Interviewer: How does a binder grip a patch of strands and loops where greasy side chains lie among polar and charged ones, which are costly to pull away from water? That is the problem posed by this site on a carboxypeptidase regulatory-like domain-containing protein from Gammaproteobacteria.

The target is: MNFPVKATFAAATLMLLAGCSGVEIKGVVRDKPTGNPISSATVSVGKESTATDAMGSYTLEVSDTDQAMIVNAPGYFLYTKTIGKDTINDIDLMPRE

The starting binder, a nanobody, is: QVQLQESGGGLVQAGGSLRLSCTTSGRISSNAQLSWFRQAPGEEREFVGAISVSDGSTYYADSVKGRFTISRDNAKNTFYLQMNSLKTEDTAVYYCAAIQPDPRRLGLYLVYWGQGTQVTVSS

Structure prediction before any mutation:
């Protein structure tokens, strides 16, 4: 009885590990004029998105690096960058007006 | 869906001017941002400037501010990059882009790129 449960759990674990094929990107989003972190920003690449934390930091696993990075926060111009080779991407957003 | 085509690239003498055009087809969201980027050989594609569809506000990279101007002609589905006081370091392939909300996936954006047009500034 215990053998089938252990085998099932091990198989499920291996399948979850095999499904991890993305590239992790990370960085900090800041207000360009002040340098202050922005905790209200959304970072997206294709289908993947995340929000910045209280320190303005984000981490996102990206499955398609040919997609552009988009960073959005209320009151700011949309920021767009091609990801390129860098996994650390610090972002400065410019306020509108 | 959205297709973009640049035109107006070419060879120009330093200190000269050139106007690039980007013609769009397909639906442009009122929340879209229309942008210009450029890429020099061996470098990453860099932001040049943008115009917001909603209010026409513009934003430029520091390296081109005061020399480049973005404008839009909605009747022709075209936006422009006017480049003045050109320098040799402005030599690059210039791309236009449209960035707009994905209507099917909240919080996500779609980016559409043009094919690029070469600008070469000779001394």
């Amino acid at each position: 009885m215990n053998f089938p449960v252990k085998a099932t759990f091990a198989a499920a674990t291996l399948m979850l590990l095999a499904g991890c094929s993305g590239v992790e990107i990370k960085g900090v989003v800041r207000d360009k004029p002040t340098g202050n972190p922005i905790s209200s920003a959304t970072v997206s690449v294709g289908k993947e998105s995340t929000a910045t934390d209280a320190m303005g930091s984000y981490t996102l696993e990206v499955s398609d690096t040919d997609q552009a990075m988009i960073v959005n926060a209320p009151g700011y111009f949309l920021y767009t960058k091609t990801i390129g080779k860098d996994t650390i991407n610090d972002i400065d957003l410019m306020p509108r007006e | 869906q959205v297709q973009l085509q640049e035109s107006g690239g070419g060879l120009v003498q330093a200190g000269g001017s050139l106007r690039l055009s980007c013609t769009t087809s397909g639906r442009i969201s009122s929340n879209a941002q229309l942008s210009w980027f450029r890429q020099a050989p061996g470098e990453e594609r860099e932001f040049v400037g943008a115009i917001s569809v909603s209010d026409g506000s513009t934003y430029y990279a520091d390296s081109v501010k005061g020399r480049f101007t973005i404008s839009r002609d909605n009747a022709k589905n075209t936006f422009y990059l006017q480049m003045n006081s050109l320098k040799t370091e402005d030599t690059a392939v210039y791309y236009c882009a449209a960035i707009q909300p994905d209507p099917r996936r909240l919080g996500l954006y779609l980016v559409y790129w043009g094919q690029g047009t070469q600008v070469t500034v000779s001394s």

Designer: All structures and binding outcomes here are computed, not measured. Numbering runs sequentially along each chain, without an antibody scheme. The nanobody's CDR1 loop meets target Leu78, CDR2 meets target Phe77, Met94 and Arg96, and CDR3 covers the area around target Ile70.

Interviewer: Is changing the binder's Gln33 to Ile harmful or helpful?

Designer: Very harmful, the predictions say. In CDR1, Gln33 rests against target Leu78 and hydrogen-bonds to its backbone. Isoleucine's side chain cannot make that bond, which may explain the loss, though the variant has no reliable pose to inspect.

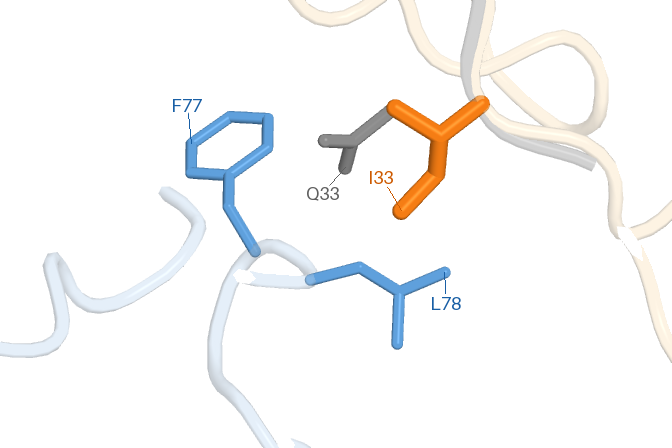
Gln33 to Ile, laid onto the earlier pose, with the old side chain gray, the new one orange, and target Phe77 and Leu78 blue. In every panel, a dashed line is a polar contact in that particular model; a bond that most other predictions lack is treated as absent in the text.

Interviewer: After Asp55 to Trp and Tyr109 to Gly, how well does the nanobody bind?

Designer: It is predicted to bind less well. Asp55 forms a salt bridge with target Arg96, while Tyr109 lies against target Ile70, Asn72 and Leu78 and hydrogen-bonds to that asparagine. The pair removes both the charge and the tyrosine ring. Either could matter, and the resulting pose is uncertain.

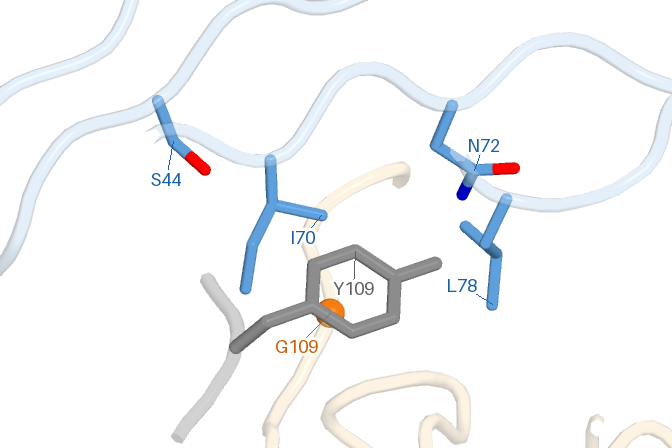
Tyr109 to Gly, with target Ser44, Ile70, Asn72 and Leu78.

Interviewer: Would you expect Tyr59 to Asn with Leu108 to Met to help the binder engage?

Designer: No, I expect it to hinder engagement. Tyr59 sits against target Phe77 and Met94, and Leu108 against target Lys47. Small, polar asparagine seems a poor partner for a greasy patch, but with two replacements and no dependable pose, I cannot assign the blame.

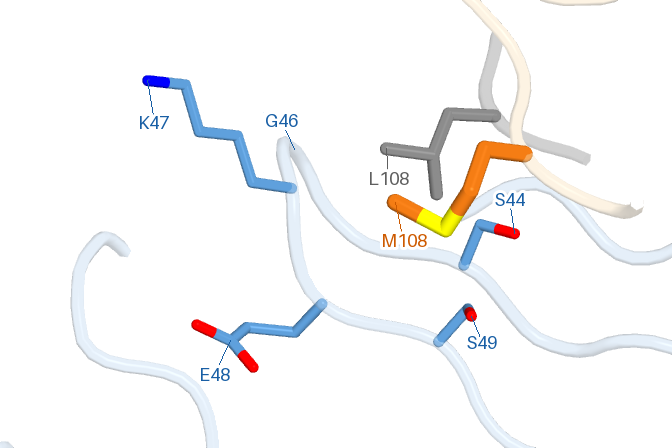
Leu108 to Met, near target Gly46, Lys47 and Glu48.

Interviewer: Might the Arg105 to Gln variant bind the target more poorly?

Designer: No, predicted binding is similar. Both side chains only graze target Lys47 from CDR3, so the charge probably matters little. The starting sequence remains the working design, against which each trial is judged.

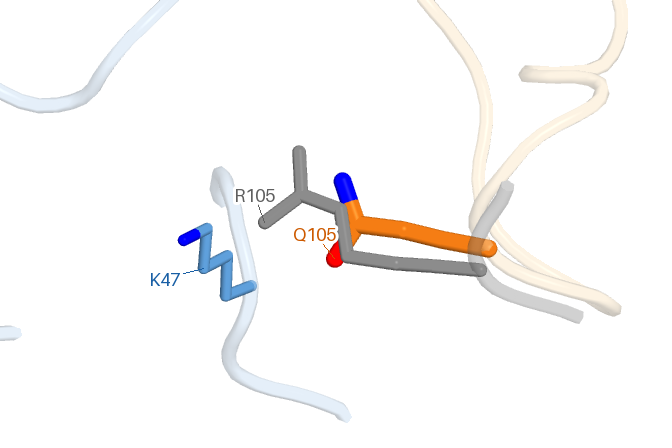
Arg105 to Gln, beside target Lys47.

Interviewer: A quick check on the binder's Leu106 to Pro with Leu108 to Trp: gain, loss, or wash?

Designer: A large predicted loss. Leu106 has no lasting contact with the target, whereas Leu108 leans on target Lys47. Proline could distort CDR3, or tryptophan could crowd the interface, but the variant yields no trustworthy pose to distinguish them.

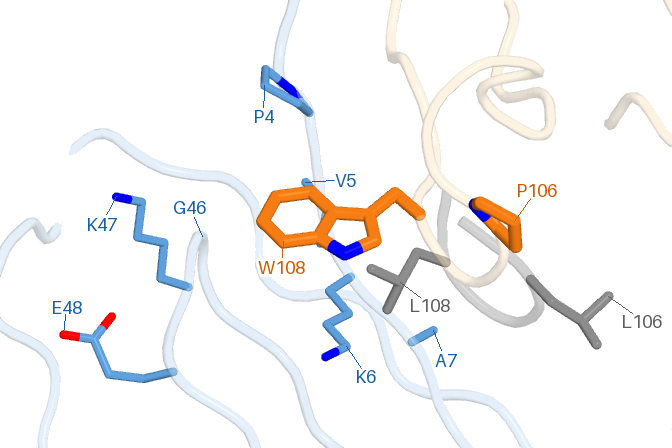
Leu106 to Pro and Leu108 to Trp, with target Pro4 through Ala7 and Gly46 through Glu48.

Interviewer: Does Asp55 to Glu harm or help the binder?

Designer: Neither, by the predictions. The longer acid keeps the salt bridge to target Arg96 and also lies against that residue. Elsewhere, binder Asp62 loses its salt bridge to target Lys32, and binder Tyr109 its hydrogen bond to target Asn72. These changes may cancel, and aspartate stays.

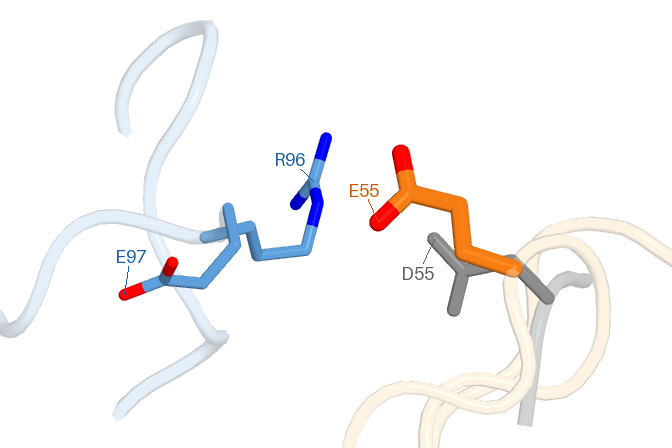
Asp55 to Glu, with target Arg96 and Glu97.

Interviewer: And how well does the nanobody bind after Asp55 to Tyr?

Designer: About as well as before, as modelled. The salt bridge goes, but tyrosine contacts target Arg96 and Glu97, hydrogen-bonding to the latter. Binder Ser57 gains a hydrogen bond to the backbone of target Arg96, and binder Tyr59 gains one to target Lys32. That plausibly compensates, but the working design is unchanged.

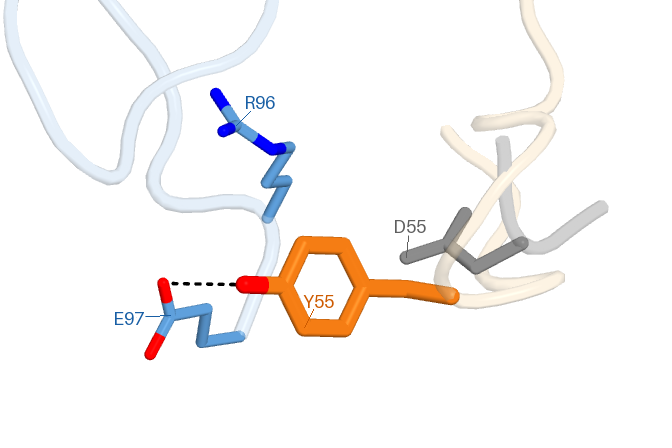
Asp55 to Tyr, with target Arg96 and Glu97.

Interviewer: Would you expect Tyr59 to Leu to help the binder?

Designer: Yes, it is predicted to help. Leucine keeps tyrosine's contacts with target Phe77 and Met94, although binder Asp62 loses its salt bridge to target Lys32. The contacts alone don't explain the gain; perhaps a compact, nonpolar side chain fits that greasy patch more comfortably. Leu59 enters the working design.

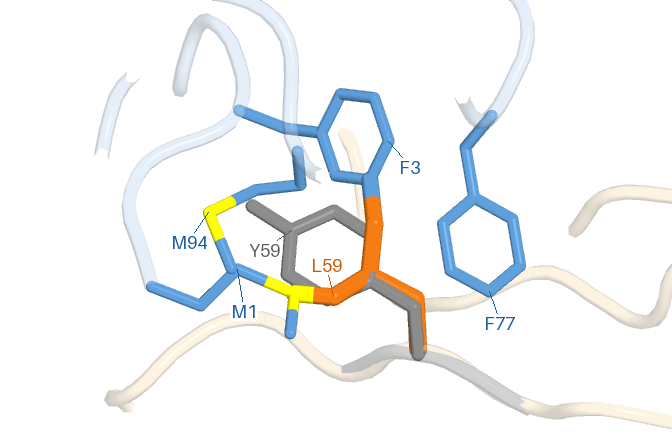
Tyr59 to Leu, with the old binder laid onto the new pose near target Met1, Phe3, Phe77 and Met94.

Interviewer: Might Gln33 to Tyr make the nanobody bind more poorly?

Designer: Yes, far poorer binding is expected. Gln33 now touches target Phe77 as well as Leu78, and retains its backbone hydrogen bond. The variant cannot be placed reliably. Since isoleucine also fares badly, I infer that this position needs glutamine's particular reach and its amide.

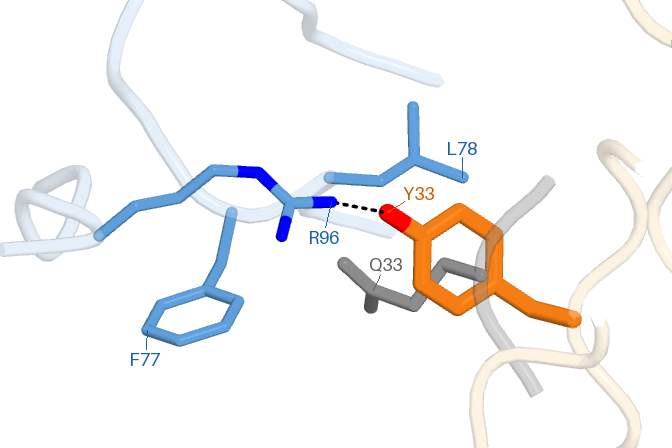
Gln33 to Tyr, with target Phe77, Leu78 and Arg96.

Interviewer: Leu59 to Trp in the binder: gain, loss, or wash?

Designer: A predicted loss. Tryptophan keeps target Phe77 but gives up Met94, and the pose shifts. Binder Gln33 loses contact with target Phe77, although binder Asp62 and Val111 regain target Lys32 and Ala68, respectively. The double ring is probably too bulky for the space leucine occupies.

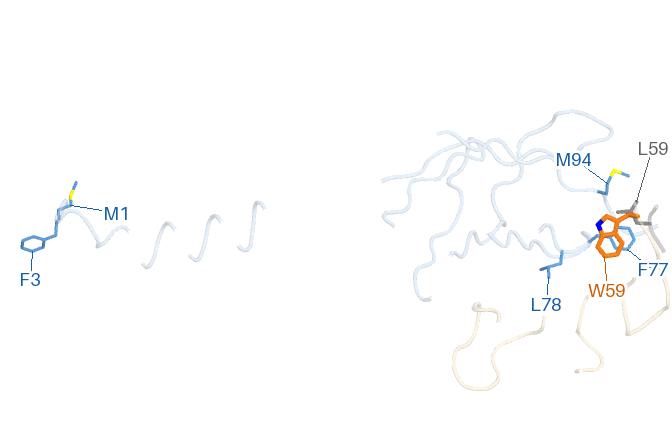
Leu59 to Trp, near target Phe77, Leu78 and Met94.

Interviewer: Is Tyr109 to Trp with Leu110 to Tyr harmful or helpful to the binder?

Designer: Helpful, according to the predictions. Trp109 covers target Ile70, Asn72 and Leu78 as tyrosine does, though without the hydrogen bond. Tyr110 brushes target Gly46 and Ile70, where leucine makes no steady contact. A broader ring at 109 may cover the nonpolar surface better, but the credit belongs to the pair. Both are carried forward.

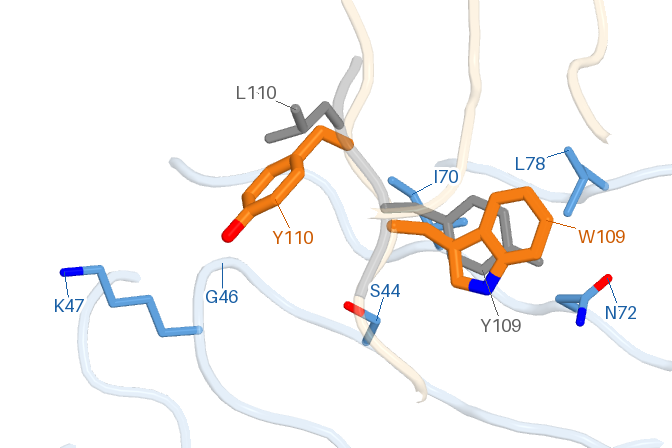
Tyr109 to Trp and Leu110 to Tyr, near target Gly46, Ile70, Asn72 and Leu78.

Interviewer: How well does this working design bind after Asp55 to Tyr?

Designer: Less well than before, the predictions suggest. Tyrosine again trades the salt bridge for simple contact with target Arg96, but now no new hydrogen bonds appear, and binder Ser57 comes away from target Phe77. That missing compensation may be why a previously neutral replacement costs something here.

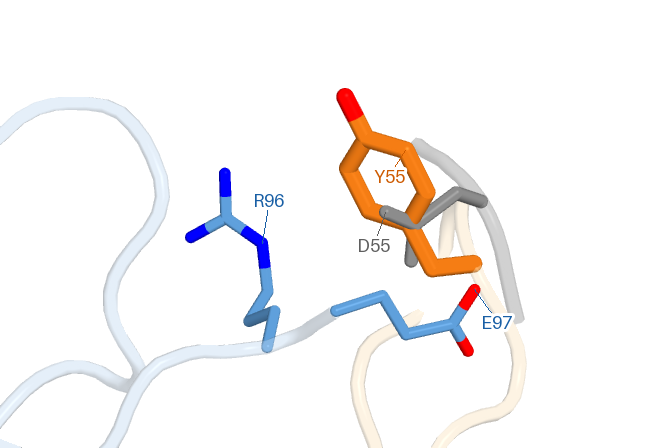
Asp55 to Tyr, beside target Arg96 and Glu97.

Interviewer: Would you expect Leu108 to Lys with Trp109 to Tyr to help the binder engage?

Designer: No, weaker engagement is predicted. Leu108 rests on target Lys47, while lysine only skims target Ser44, Lys47 and Glu48. Tyr109 keeps tryptophan's partners, target Ile70, Asn72 and Leu78, with a smaller ring. Looser packing at either position could be responsible.

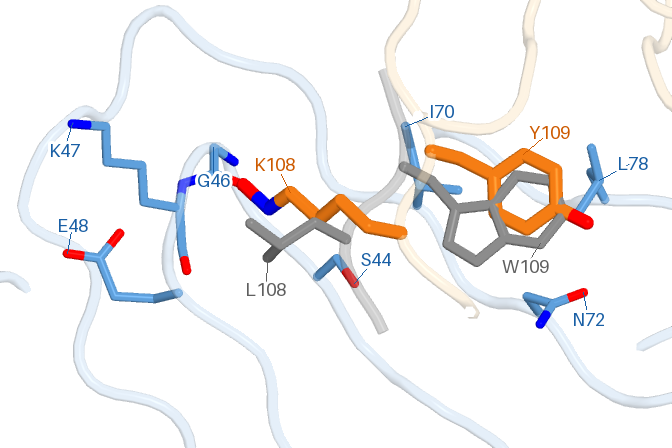
Leu108 to Lys and Trp109 to Tyr, near target Lys47, Glu48, Ile70, Asn72 and Leu78.

Interviewer: Might a nanobody with Ile99 to His and Leu108 to Tyr bind more poorly?

Designer: Yes, much poorer binding is expected. In CDR3, Ile99 nestles against target Ile70, Leu78 and Thr80; histidine keeps the first two and hydrogen-bonds to the threonine. Tyr108 leaves target Lys47 to hydrogen-bond with target Ser49, and binder Ser57 loses target Phe77. The new bonds may not repay placing a polar ring among greasy neighbors, though neither replacement is isolated.

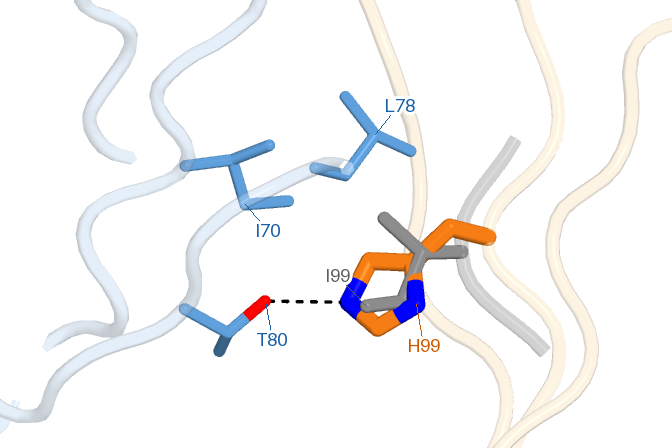
Ile99 to His, with target Ile70, Leu78 and Thr80.

Interviewer: A quick check on the binder's Ser52 to Arg: gain, loss, or wash?

Designer: A loss, as computed. Ser52, in CDR2, hydrogen-bonds to target Arg96 in the starting design but now only grazes it and target Phe77. Arginine presses against both, bringing positive charges together. That repulsion probably outweighs the added contact, including binder Tyr110 settling on target Gly46.

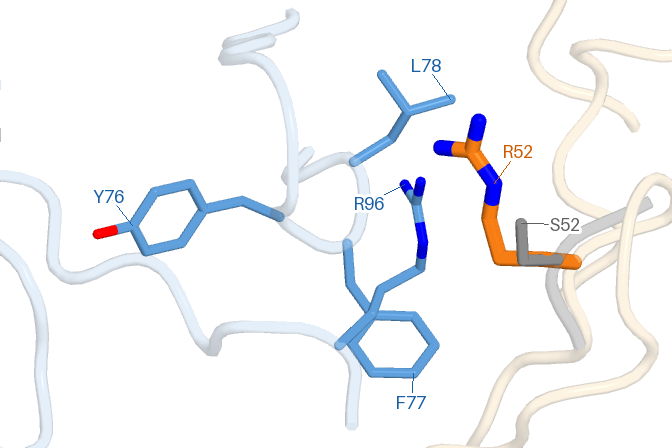
Ser52 to Arg, with target Tyr76, Phe77, Leu78 and Arg96.

Interviewer: Is Ile99 to Leu harmful or helpful to the binder?

Designer: Helpful, as modelled. Leucine keeps target Leu78 and Thr80 while letting go of Ile70. Further along CDR3, Leu108 gains contact with target Glu48, and Trp109 with target Ser44. Moving the side chain's branch point preserves its greasy character and may let the loop settle better. Leu99 joins the working design.

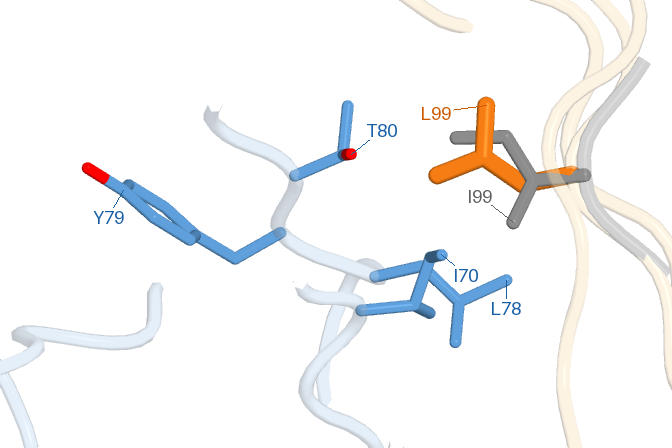
Ile99 to Leu, with target Ile70, Leu78, Tyr79 and Thr80.

Interviewer: After Ser52 to Glu and Gly107 to Thr, how well does the nanobody bind?

Designer: Far less well, by prediction. Ser52 lightly touches target Phe77 and Arg96, as Gly107 does target Thr42, Ser44 and Ser49. An acid near arginine sounds attractive, but no convincing pose emerges. Glutamate may be too large, or the loop may need glycine's flexibility.

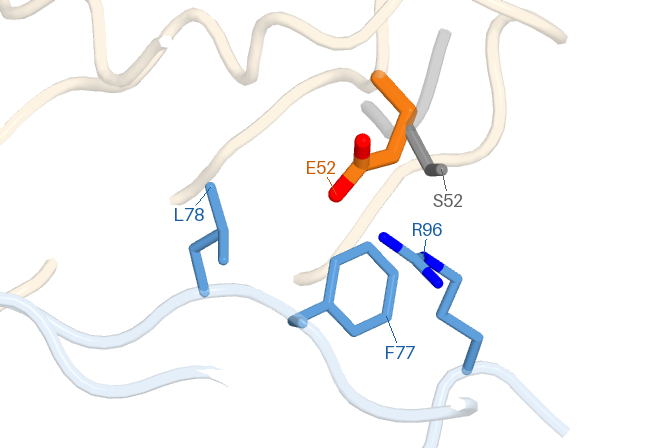
Ser52 to Glu, with target Phe77, Leu78 and Arg96.

Interviewer: Would you expect Asn31 to Met with Ser52 to Ile to help the binder?

Designer: No, it is predicted to hinder engagement severely. Met31 loses asparagine's faint contact with target Leu78, while Ile52 pushes against target Phe77 and Arg96. Binder Asp55 loses its salt bridge, and binder Gln33 and Leu99 lose target Phe77 and Thr80, respectively. Crowding at 52 would fit every replacement there, though only arginine appears alone.

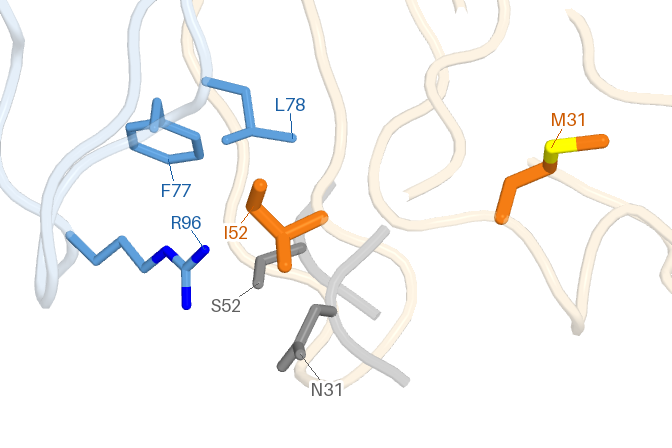
Asn31 to Met and Ser52 to Ile, with target Phe77, Leu78 and Arg96.

Interviewer: Which design comes out best overall?

Designer: The one combining Tyr59 to Leu, Ile99 to Leu, Tyr109 to Trp and Leu110 to Tyr. Its predicted binding is far better than the starting design's, and its modelled interface is well defined.

Its sequence is: QVQLQESGGGLVQAGGSLRLSCTTSGRISSNAQLSWFRQAPGEEREFVGAISVSDGSTLYADSVKGRFTISRDNAKNTFYLQMNSLKTEDTAVYYCAALQPDPRRLGLWYVYWGQGTQVTVSS

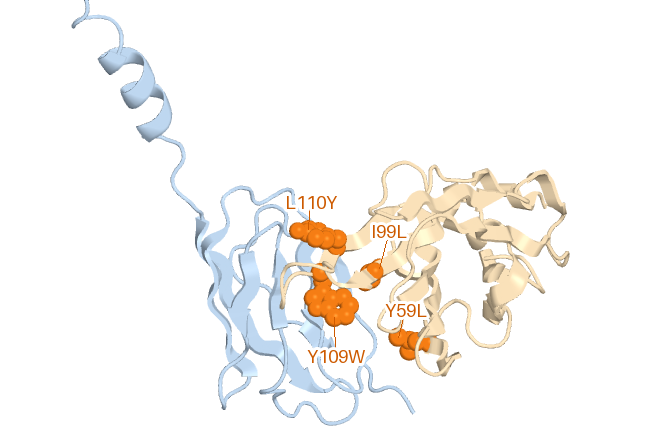
The whole final complex, with the target pale blue, the binder pale orange, and side chains that differ from the start as orange spheres.

Interviewer: So what does this target want from a binder?

Designer: The predictions favor well-fitted nonpolar contact. That means leucine at binder position 59, against target Phe77 and Met94, and leucine at 99, against target Leu78 and Thr80. They favor binder Trp109, paired with Tyr110, spreading over target Ile70, Asn72 and Leu78 and making a backbone hydrogen bond to target Ser44. Binder Leu108 lies along target Lys47 and Glu48, and every trial replacing it fares worse, though always alongside another change. Binder Phe37, Ser57 and Val111 also contribute contacts but go untested.

Among the binder's polar positions, the predictions favor glutamine at 33, reaching the backbone of target Leu78, and an acid at 55, facing target Arg96, although 55 is more forgiving. They argue against isoleucine or tyrosine at 33, tryptophan at 59, and, more tentatively, a polar ring at 99. Binder position 52 seems best kept small, with no positive charge to set beside the target's arginine.